# A nanobody against a Salegentibacter sorting-domain protein

A lysine on a loop of the target sat at the centre of this site, with side chains from the nanobody's CDR1, CDR2 and framework gathered around it. The target was a T9SS type A sorting domain-containing protein from Salegentibacter sp. BLCTC. Every structure and binding outcome here was computed, not measured.

Target sequence: KSSLNVSLAPNPVNSGGTMELLTDFPEEELETMHLSIHNLNGGLIQQMKSNSKSTNITLPYNLEIGVYILKIETKSIYKSLKFIVK

Starting nanobody: QVQLVESGGGLVQPGGSLRLSCAASGSLSSFWIMGWYRQAPGEQRESVASMFSLGTIDYADSVKGRFTISRDNAKNTVALQMNSLKPEDTAVYYCHAGRFEGEDGRPYWGQGTQVTVSS

In silico complex, binder last:
Amino acid sequence: KSSLNVSLAPNPVNSGGTMELLTDFPEEELETMHLSIHNLNGGLIQQMKSNSKSTNITLPYNLEIGVYILKIETKSIYKSLKFIVK
Amino acid sequence: QVQLVESGGGLVQPGGSLRLSCAASGSLSSFWIMGWYRQAPGEQRESVASMFSLGTIDYADSVKGRFTISRDNAKNTVALQMNSLKPEDTAVYYCHAGRFEGEDGRPYWGQGTQVTVSS
């Protein structure tokens, strides 16, 4: 299958800030799209569902500065992206 | 490489039950998703039940309340308990898994096991 595109902005992002996730995933994959944010130790920070090619993700307040991982999971697609909280 | 092997298919009367099992050649922790699809002759393969790595379970509307997916991490198996079977459940059932491969994932499929619901 062709490579699928994702983007996440802004990066870096402030604690409590909002990022936009954009995907070009097929509509059938969007029906079951699960998103989760983890710290580098694997700890779960936040999770949510989305059914859209564009998803706003608002971070919790008071996150520590550092690198985090956004995981994107559908029935057929897995992607992970690193982002920085400043 | 990952191999997925299904078992438990067969012929059953309407209203009966079957339990399908899928043995994976590697640790289940390697997968972001495991589940079952089915395909009847002349139809597209459809998702039946899926279990995501964080524990979320998704069922097709046509099987909710009748089918239950479960897993046994020690045995590296995923099972599908199918109760109250109907003729329209007749299909080849495929084990499916999506394996983490770095920042991306890769799908794997079993060879399928036939389930026939007929009087």

Numbering runs sequentially along each chain, with no antibody scheme. That lysine, target Lys75, met binder Ile33, Ser47 and Phe52. Binder Trp32 lay against the surrounding loop and strands, and Ser53 hydrogen-bonded to target Glu73. Farther along, CDR3 reached target Tyr78, Lys79 and Ser80. Each replacement was made in the working design, meaning the best binder so far.

## Trp32→His and Ile33→Val

The binder was first modified through Trp32→His and Ile33→Val, and its predicted affinity fell sharply. Trp32 had rested against target Glu73, Ser76, Ile77 and Tyr78 while hydrogen-bonding to the Thr74 backbone, and Ile33 had touched target Lys75. With both CDR1 side chains shrunk, the binder could not be placed reliably. Lost packing surface was a plausible cause, and the starting sequence stayed.

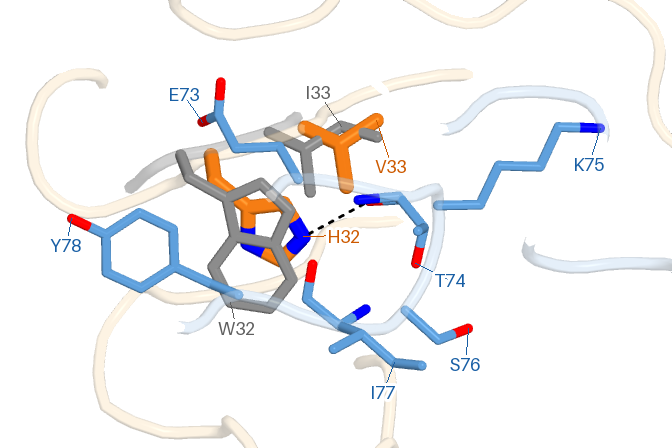
Trp32→His and Ile33→Val beside target Glu73 through Tyr78, with old side chains gray, new ones orange and target residues blue. These views use one predicted model apiece and draw its polar contacts as dashes; only those that persist from model to model count as bonds in the text.

## Thr56→Gln and Phe100→Thr

The binder was altered by Thr56→Gln and Phe100→Thr, and its modelled grip tightened. Both positions kept their partners: Gln56 in CDR2 lay against target His34, and Thr100 in CDR3 against target Tyr78. Elsewhere, binder Ser53 gained a backbone hydrogen bond to target Glu73 and Leu54 reached target Leu44, while Gly105 lost its backbone bond to target Tyr78. CDR2 may have settled closer, though neither replacement could be credited alone. Both entered the working design.

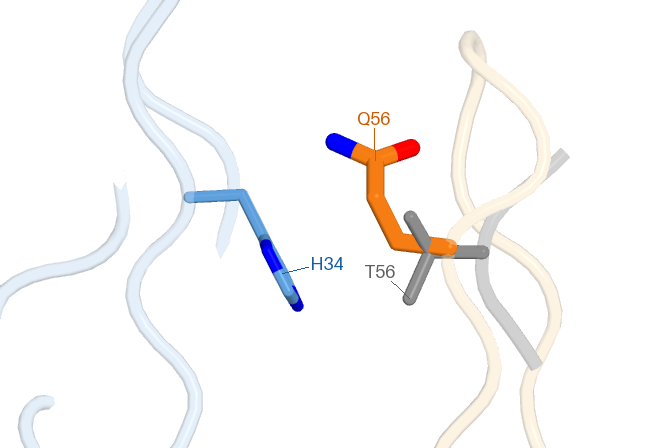
Thr56→Gln beside target His34.

## Trp32→Ile, Leu54→Gln and His96→Tyr

A design carrying Trp32→Ile, Leu54→Gln and His96→Tyr was compared with the working design, and its computed binding was far worse. No dependable complex emerged. Isoleucine lacked the broad ring and hydrogen-bond donor of Trp32, and glutamine put a polar group where Leu54 had met target Leu44 and Gln47. His96 had only grazed target Lys75, so the other changes seemed likelier causes.

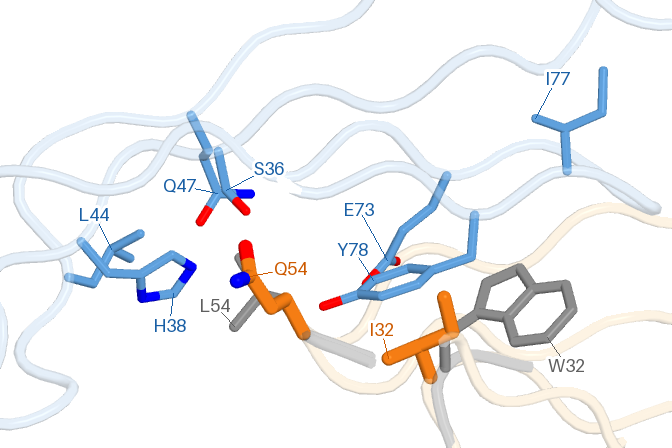
Trp32→Ile and Leu54→Gln, overlaid on the earlier pose, near target Leu44, Gln47, Glu73 and Tyr78.

## Phe52→Tyr

Phe52→Tyr, placed in the working design, shifted predicted binding very unfavorably. This CDR2 ring had nestled among target His34, Glu73, Thr74 and Lys75, and one added hydroxyl left the binding mode uncertain. The niche probably had no room for that oxygen, or no partner to repay its burial.

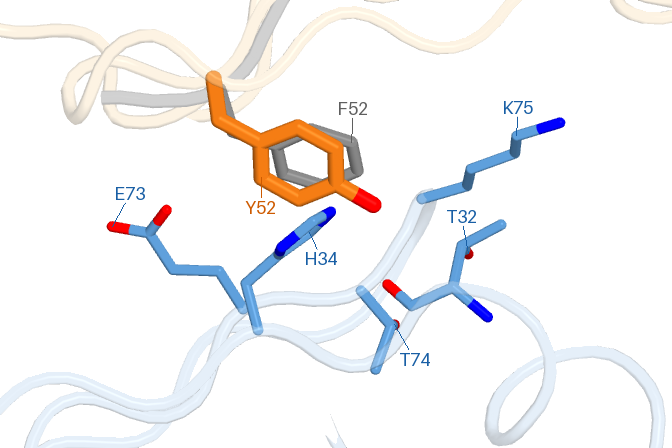
Phe52→Tyr, overlaid on the earlier pose, among target His34, Glu73, Thr74 and Lys75.

## Ile33→Gln

In the Ile33→Gln design, the binder's hold was predicted to be much weaker. Isoleucine had leaned on target Lys75, whereas the glutamine version found no convincing fit. Lysine carries a long hydrocarbon stem beneath its charge, which may explain why a nonpolar neighbor suited it better than a flexible amide.

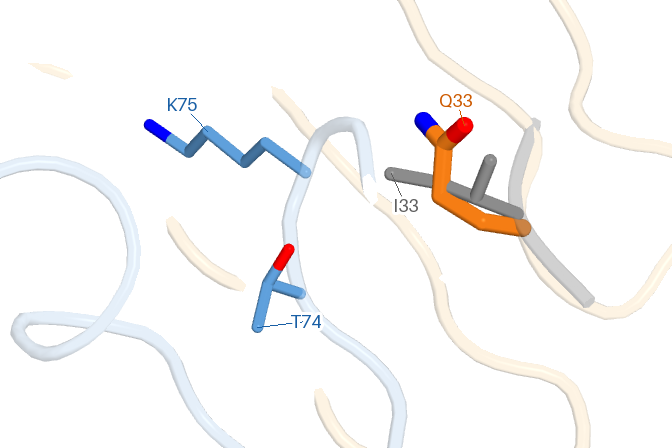
Ile33→Gln, overlaid on the earlier pose, beside target Thr74 and Lys75.

## Ser50→Tyr, Ser53→Pro and Leu54→Ile

CDR2 was modified through Ser50→Tyr, Ser53→Pro and Leu54→Ile, and expected affinity dropped steeply. Proline removed both the hydroxyl and the backbone NH where Ser53 had bonded to target Glu73. Tyrosine added bulk where Ser50 had just brushed target Lys75, and isoleucine reshaped the side chain facing target Leu44 and Gln47. With no trustworthy structure, these effects could not be separated.

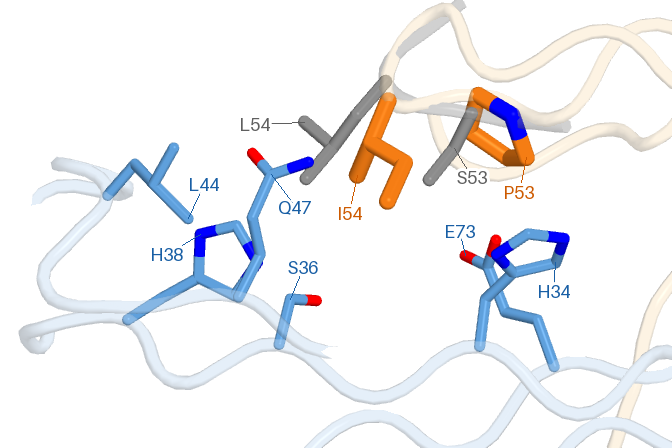
Leu54→Ile and Ser53→Pro, overlaid on the earlier pose, near target Leu44, Gln47 and Glu73.

## Ser50→Gln and Ser53→Tyr

The binder was altered by Ser50→Gln and Ser53→Tyr, which greatly loosened its predicted grip. The small serines beside target Lys75 and Glu73 both gave way to much larger residues, and the complex became ill-defined. Crowding and lost hydrogen bonding to Glu73 were both reasonable suspects.

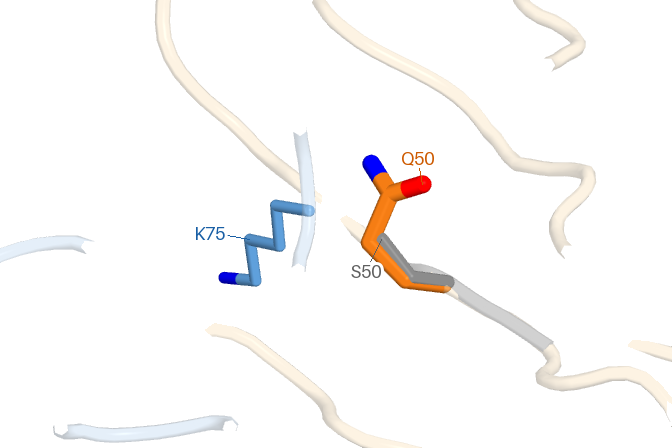
Ser50→Gln, overlaid on the earlier pose, beside target Lys75.

## Ile33→Gln and Phe52→Arg

The design with Ile33→Gln and Phe52→Arg was weighed against the working design, and its modelled binding was judged far poorer. It had no reliable placement. Ile33→Gln had already been very costly alone, so the arginine's share was unclear, although swapping a ring that touched target Lys75 for a positive charge could have added repulsion.

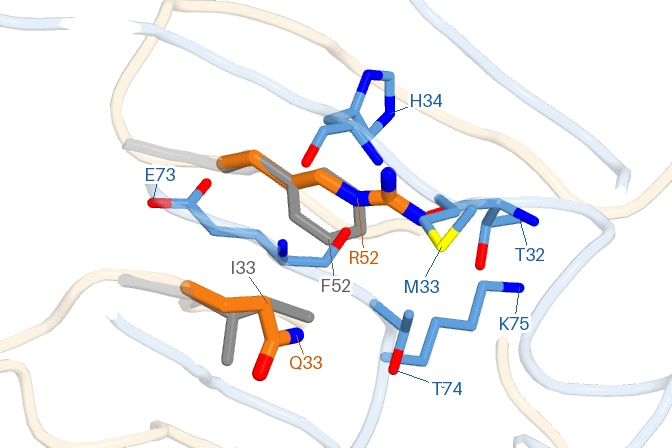
Phe52→Arg and Ile33→Gln, overlaid on the earlier pose, near target His34, Glu73 and Lys75.

## Ser53→Gln

Ser53→Gln, introduced alone, moved computed binding strongly in the unfavorable direction. Serine had held target Glu73 through side-chain and backbone hydrogen bonds, and no credible arrangement replaced them. Glutamine can also donate hydrogen bonds, so polarity was apparently insufficient, and serine's short reach probably mattered.

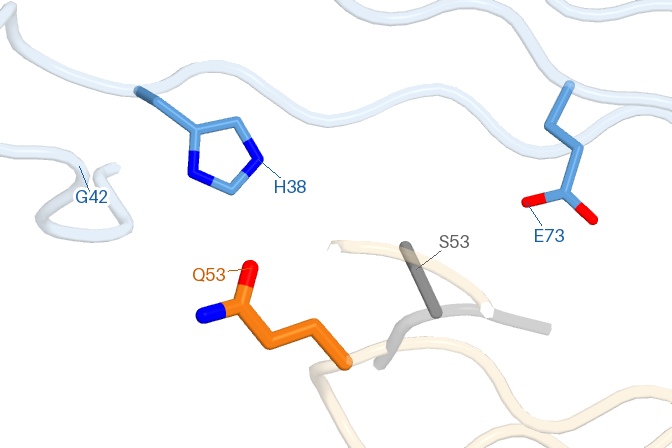
Ser53→Gln near target His38, Gly42 and Glu73.

## Asp104→Phe

In the Asp104→Phe design, the predicted hold was much stronger. This CDR3 aspartate had formed a salt bridge with target Lys79 in the starting complex, but had no consistent partner in the working design. Phenylalanine settled against that same lysine. A ring lying along its hydrocarbon stem plausibly offered more than an unpaired charge had. The replacement was carried forward.

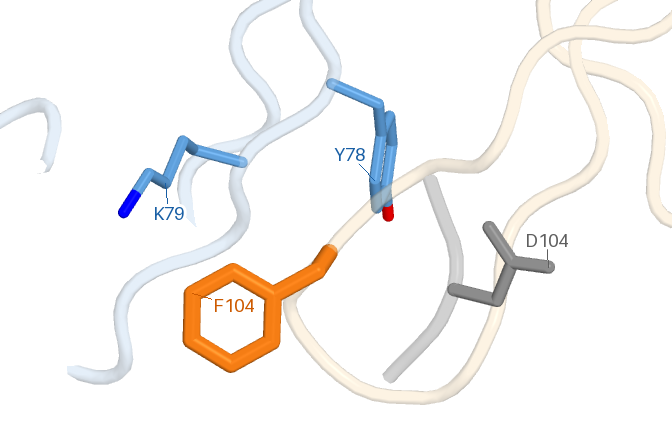
Asp104→Phe beside target Tyr78 and Lys79, with the old binder overlaid on the new pose.

## Leu28→Ile, Asp58→Glu and Arg99→Ser

The binder was next modified through Leu28→Ile, Asp58→Glu and Arg99→Ser, and its predicted affinity rose. Positions 28 and 99 made no lasting target contact before or after. Asp58 had formed a salt bridge with target Lys75; the longer Glu58 instead paired with target Lys49, hydrogen-bonded to His34 and touched Thr32.

In CDR3, Phe104 gained packing with target Leu4 and Ile77, and Glu103 traded its backbone bond with target Ser80 for one with Lys79. Glutamate's extra reach was an appealing explanation, but it was never tested alone. All three replacements joined the working design.

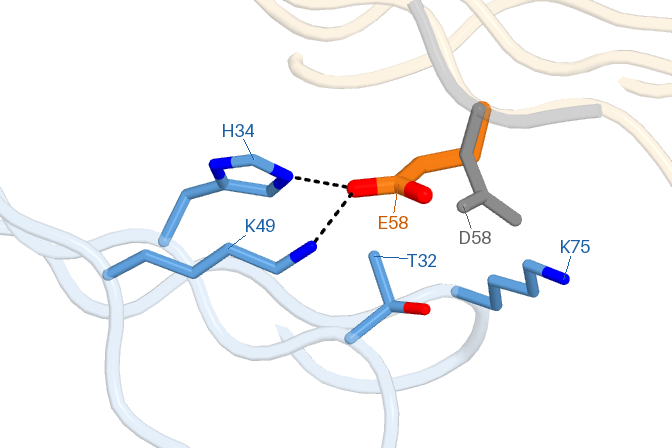
Asp58→Glu among target Thr32, His34, Lys49 and Lys75.

## Leu54→Ile and Thr100→Arg

The binder was changed by Leu54→Ile and Thr100→Arg, and its computed grip slackened greatly. Ile54 touched target His34 in place of Leu44 and Gln47. Arg100 still lay against target Tyr78, but brought its positive charge close to target Lys71. Binder Ser53 and Glu103 also lost their backbone bonds to target Glu73 and Lys79, respectively. Repulsion, displaced packing or both could have been responsible, and neither replacement was kept.

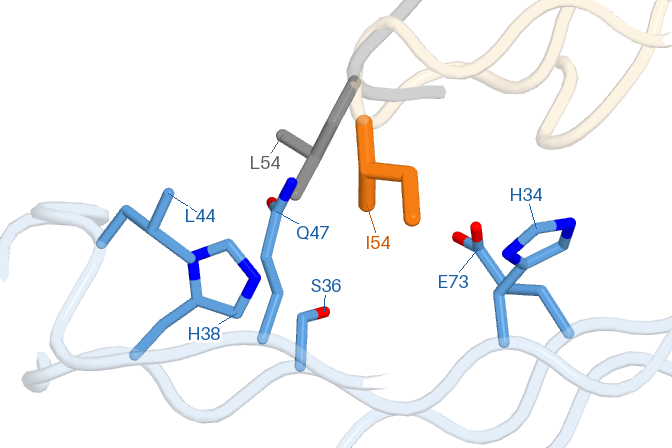
Leu54→Ile near target His34, Leu44, Gln47 and Glu73.

## Trp32→Asn and Leu54→Tyr

Set against the working design, the version with Trp32→Asn and Leu54→Tyr was predicted to bind far worse. Its position on the target was unresolved. Asparagine was probably too small to cover the tryptophan's patch between target Glu73 and Tyr78, while tyrosine may have been too bulky beside target Leu44 and Gln47.

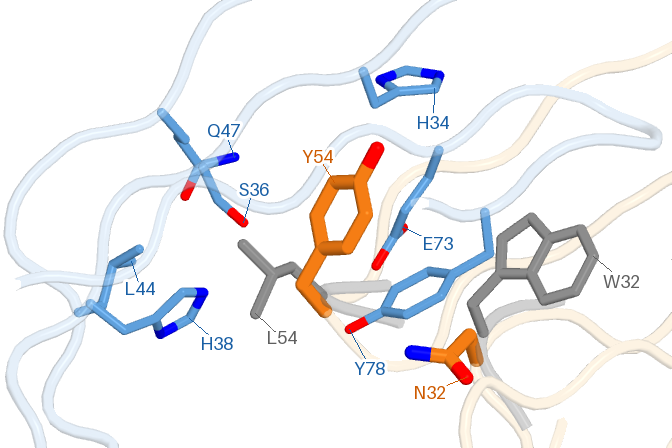
Trp32→Asn and Leu54→Tyr, overlaid on the earlier pose, near target Leu44, Gln47, Glu73 and Tyr78.

## Ser53→Gly and Glu103→Lys

Ser53→Gly and Glu103→Lys, placed in the working design, shifted modelled binding sharply for the worse. Glycine removed the hydroxyl that had bonded to target Glu73, and lysine reversed the charge that had formed a salt bridge with target Lys79. Either loss might explain why no well-defined complex remained.

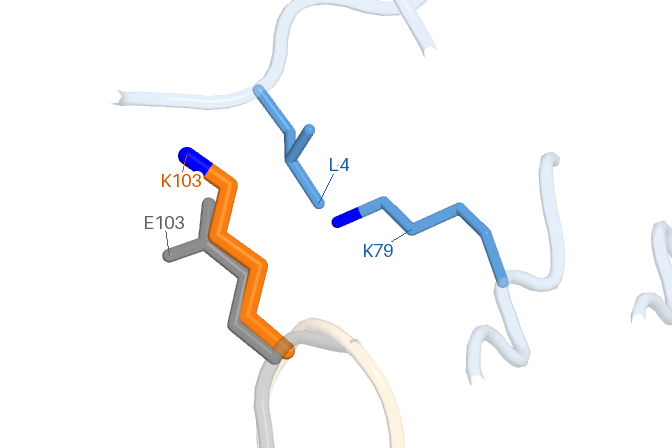
Glu103→Lys, overlaid on the earlier pose, near target Leu4 and Lys79.

## Ser53→Tyr and Gly105→Asn

With Ser53→Tyr and Gly105→Asn, the binder's expected hold was far weaker. A large ring again displaced the serine at target Glu73, and the binder could not be seated with confidence. Gly105 had only skimmed target Tyr78, though adding a side chain could also have restricted the CDR3 backbone.

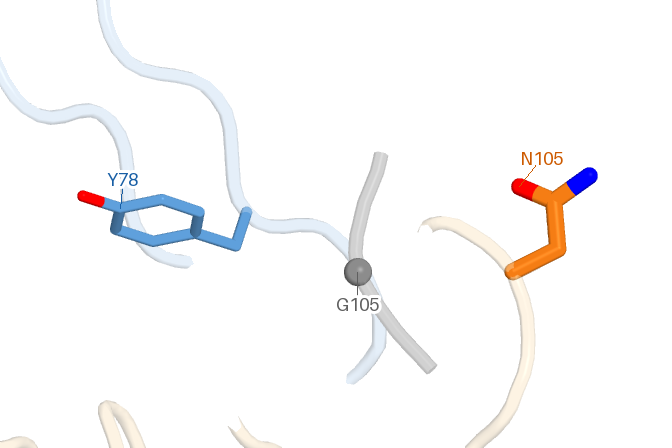
Gly105→Asn, overlaid on the earlier pose, beside target Tyr78.

## Trp32→Arg, Glu58→Asp and Thr100→Tyr

The binder was modified through Trp32→Arg, Glu58→Asp and Thr100→Tyr, and its computed affinity plunged. No reliable geometry remained. Aspartate shortened the side chain that had reached target Lys49 and His34, and tyrosine enlarged the one against target Tyr78. Earlier designs had accommodated Asp58 and an aromatic residue at 100, so suspicion fell mainly on the loss of tryptophan.

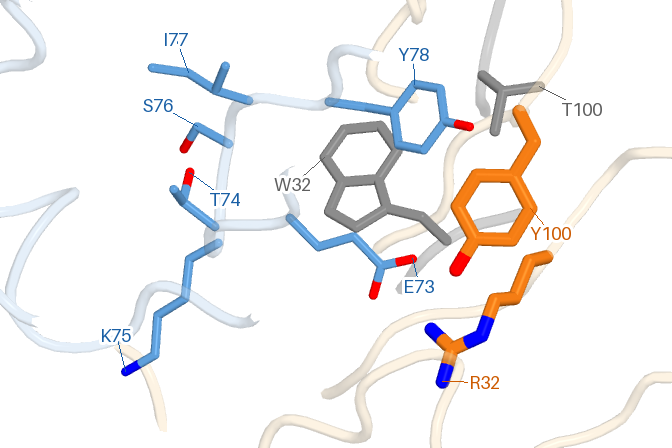
Trp32→Arg and Thr100→Tyr, overlaid on the earlier pose, beside target Glu73 through Tyr78.

## Ser50→Arg

The binder was altered by Ser50→Arg, and its predicted grip became far looser. Serine had made only glancing contact with target Lys75, yet the arginine design had no clear binding mode. A long, positive side chain probably crowded or repelled that lysine, suggesting that even a lightly engaged position can have strict limits.

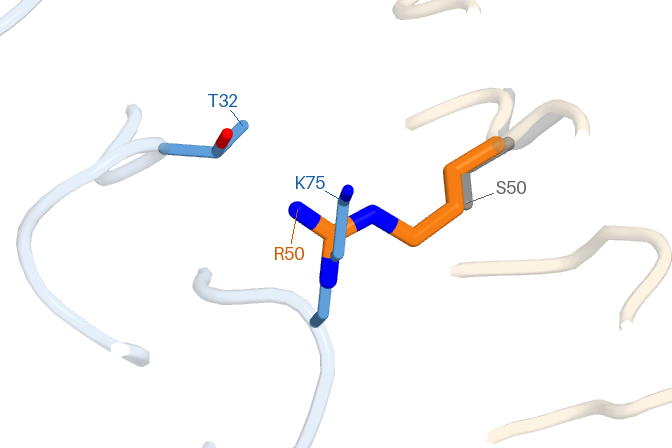
Ser50→Arg, overlaid on the earlier pose, near target Thr32 and Lys75.

## Trp32→Val

The Trp32→Val design was compared with the working design, and its predicted binding was judged much worse. It yielded no dependable complex. Valine is hydrophobic, but it could not supply the side-chain hydrogen bond to target Thr74 and was unlikely to span Glu73, Ser76, Ile77 and Tyr78. This lone replacement supported what the combined ones had suggested about tryptophan's importance.

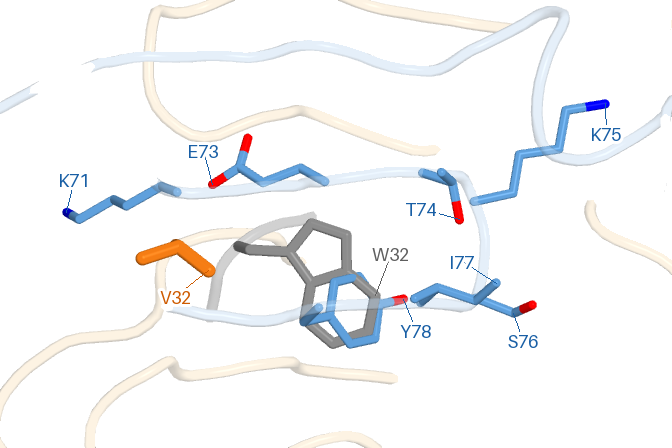
Trp32→Val near target Lys71 and Glu73 through Tyr78.

## The final design and what the target favored

The best design combined Leu28→Ile, Thr56→Gln, Asp58→Glu, Arg99→Ser, Phe100→Thr and Asp104→Phe. It was predicted to bind far better than the starting nanobody, with a confidently modelled interface.

Final sequence: QVQLVESGGGLVQPGGSLRLSCAASGSISSFWIMGWYRQAPGEQRESVASMFSLGQIEYADSVKGRFTISRDNAKNTVALQMNSLKPEDTAVYYCHAGSTEGEFGRPYWGQGTQVTVSS

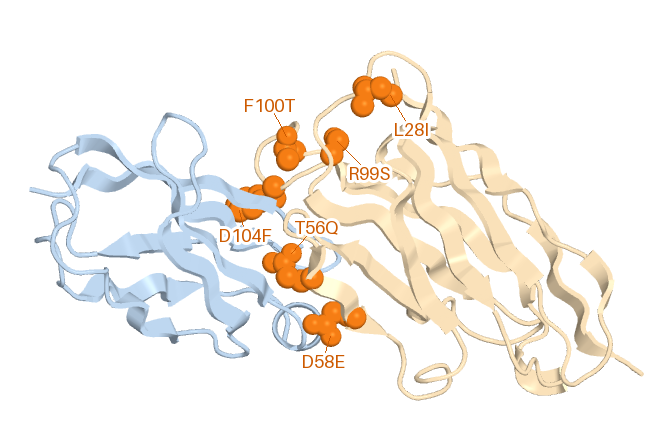
The whole final complex, with the target pale blue, the binder pale orange and side chains that differ from the start as orange spheres.

The predictions favored a closely fitted core around target Glu73 through Tyr78. On the binder, that meant a broad, hydrogen-bonding tryptophan at 32, a nonpolar isoleucine at 33, a phenylalanine without an added hydroxyl at 52, and a small serine at 53 to bond with target Glu73. Each was supported by a replacement made alone. Framework Ser47 also bonded to target Lys75, but was never varied.

Predicted gains came around that core, most clearly from a phenylalanine at binder position 104, which finally lay against target Leu4, Ile77 and Lys79 and shared a backbone hydrogen bond with Tyr78. Less certainly, because they were tested in groups, the models favored binder Glu58 and Glu103 facing target Lys49 and Lys79, Leu54 against target Leu44 and Gln47, Gln56 against target His34, and Thr100 against target Tyr78.

The predictions argued against shrinking binder Trp32, making position 33 polar or enlarging the serines at 50 and 53. They also disfavored every design that added positive charge near the target's lysines, although only Ser50→Arg tested such a change alone.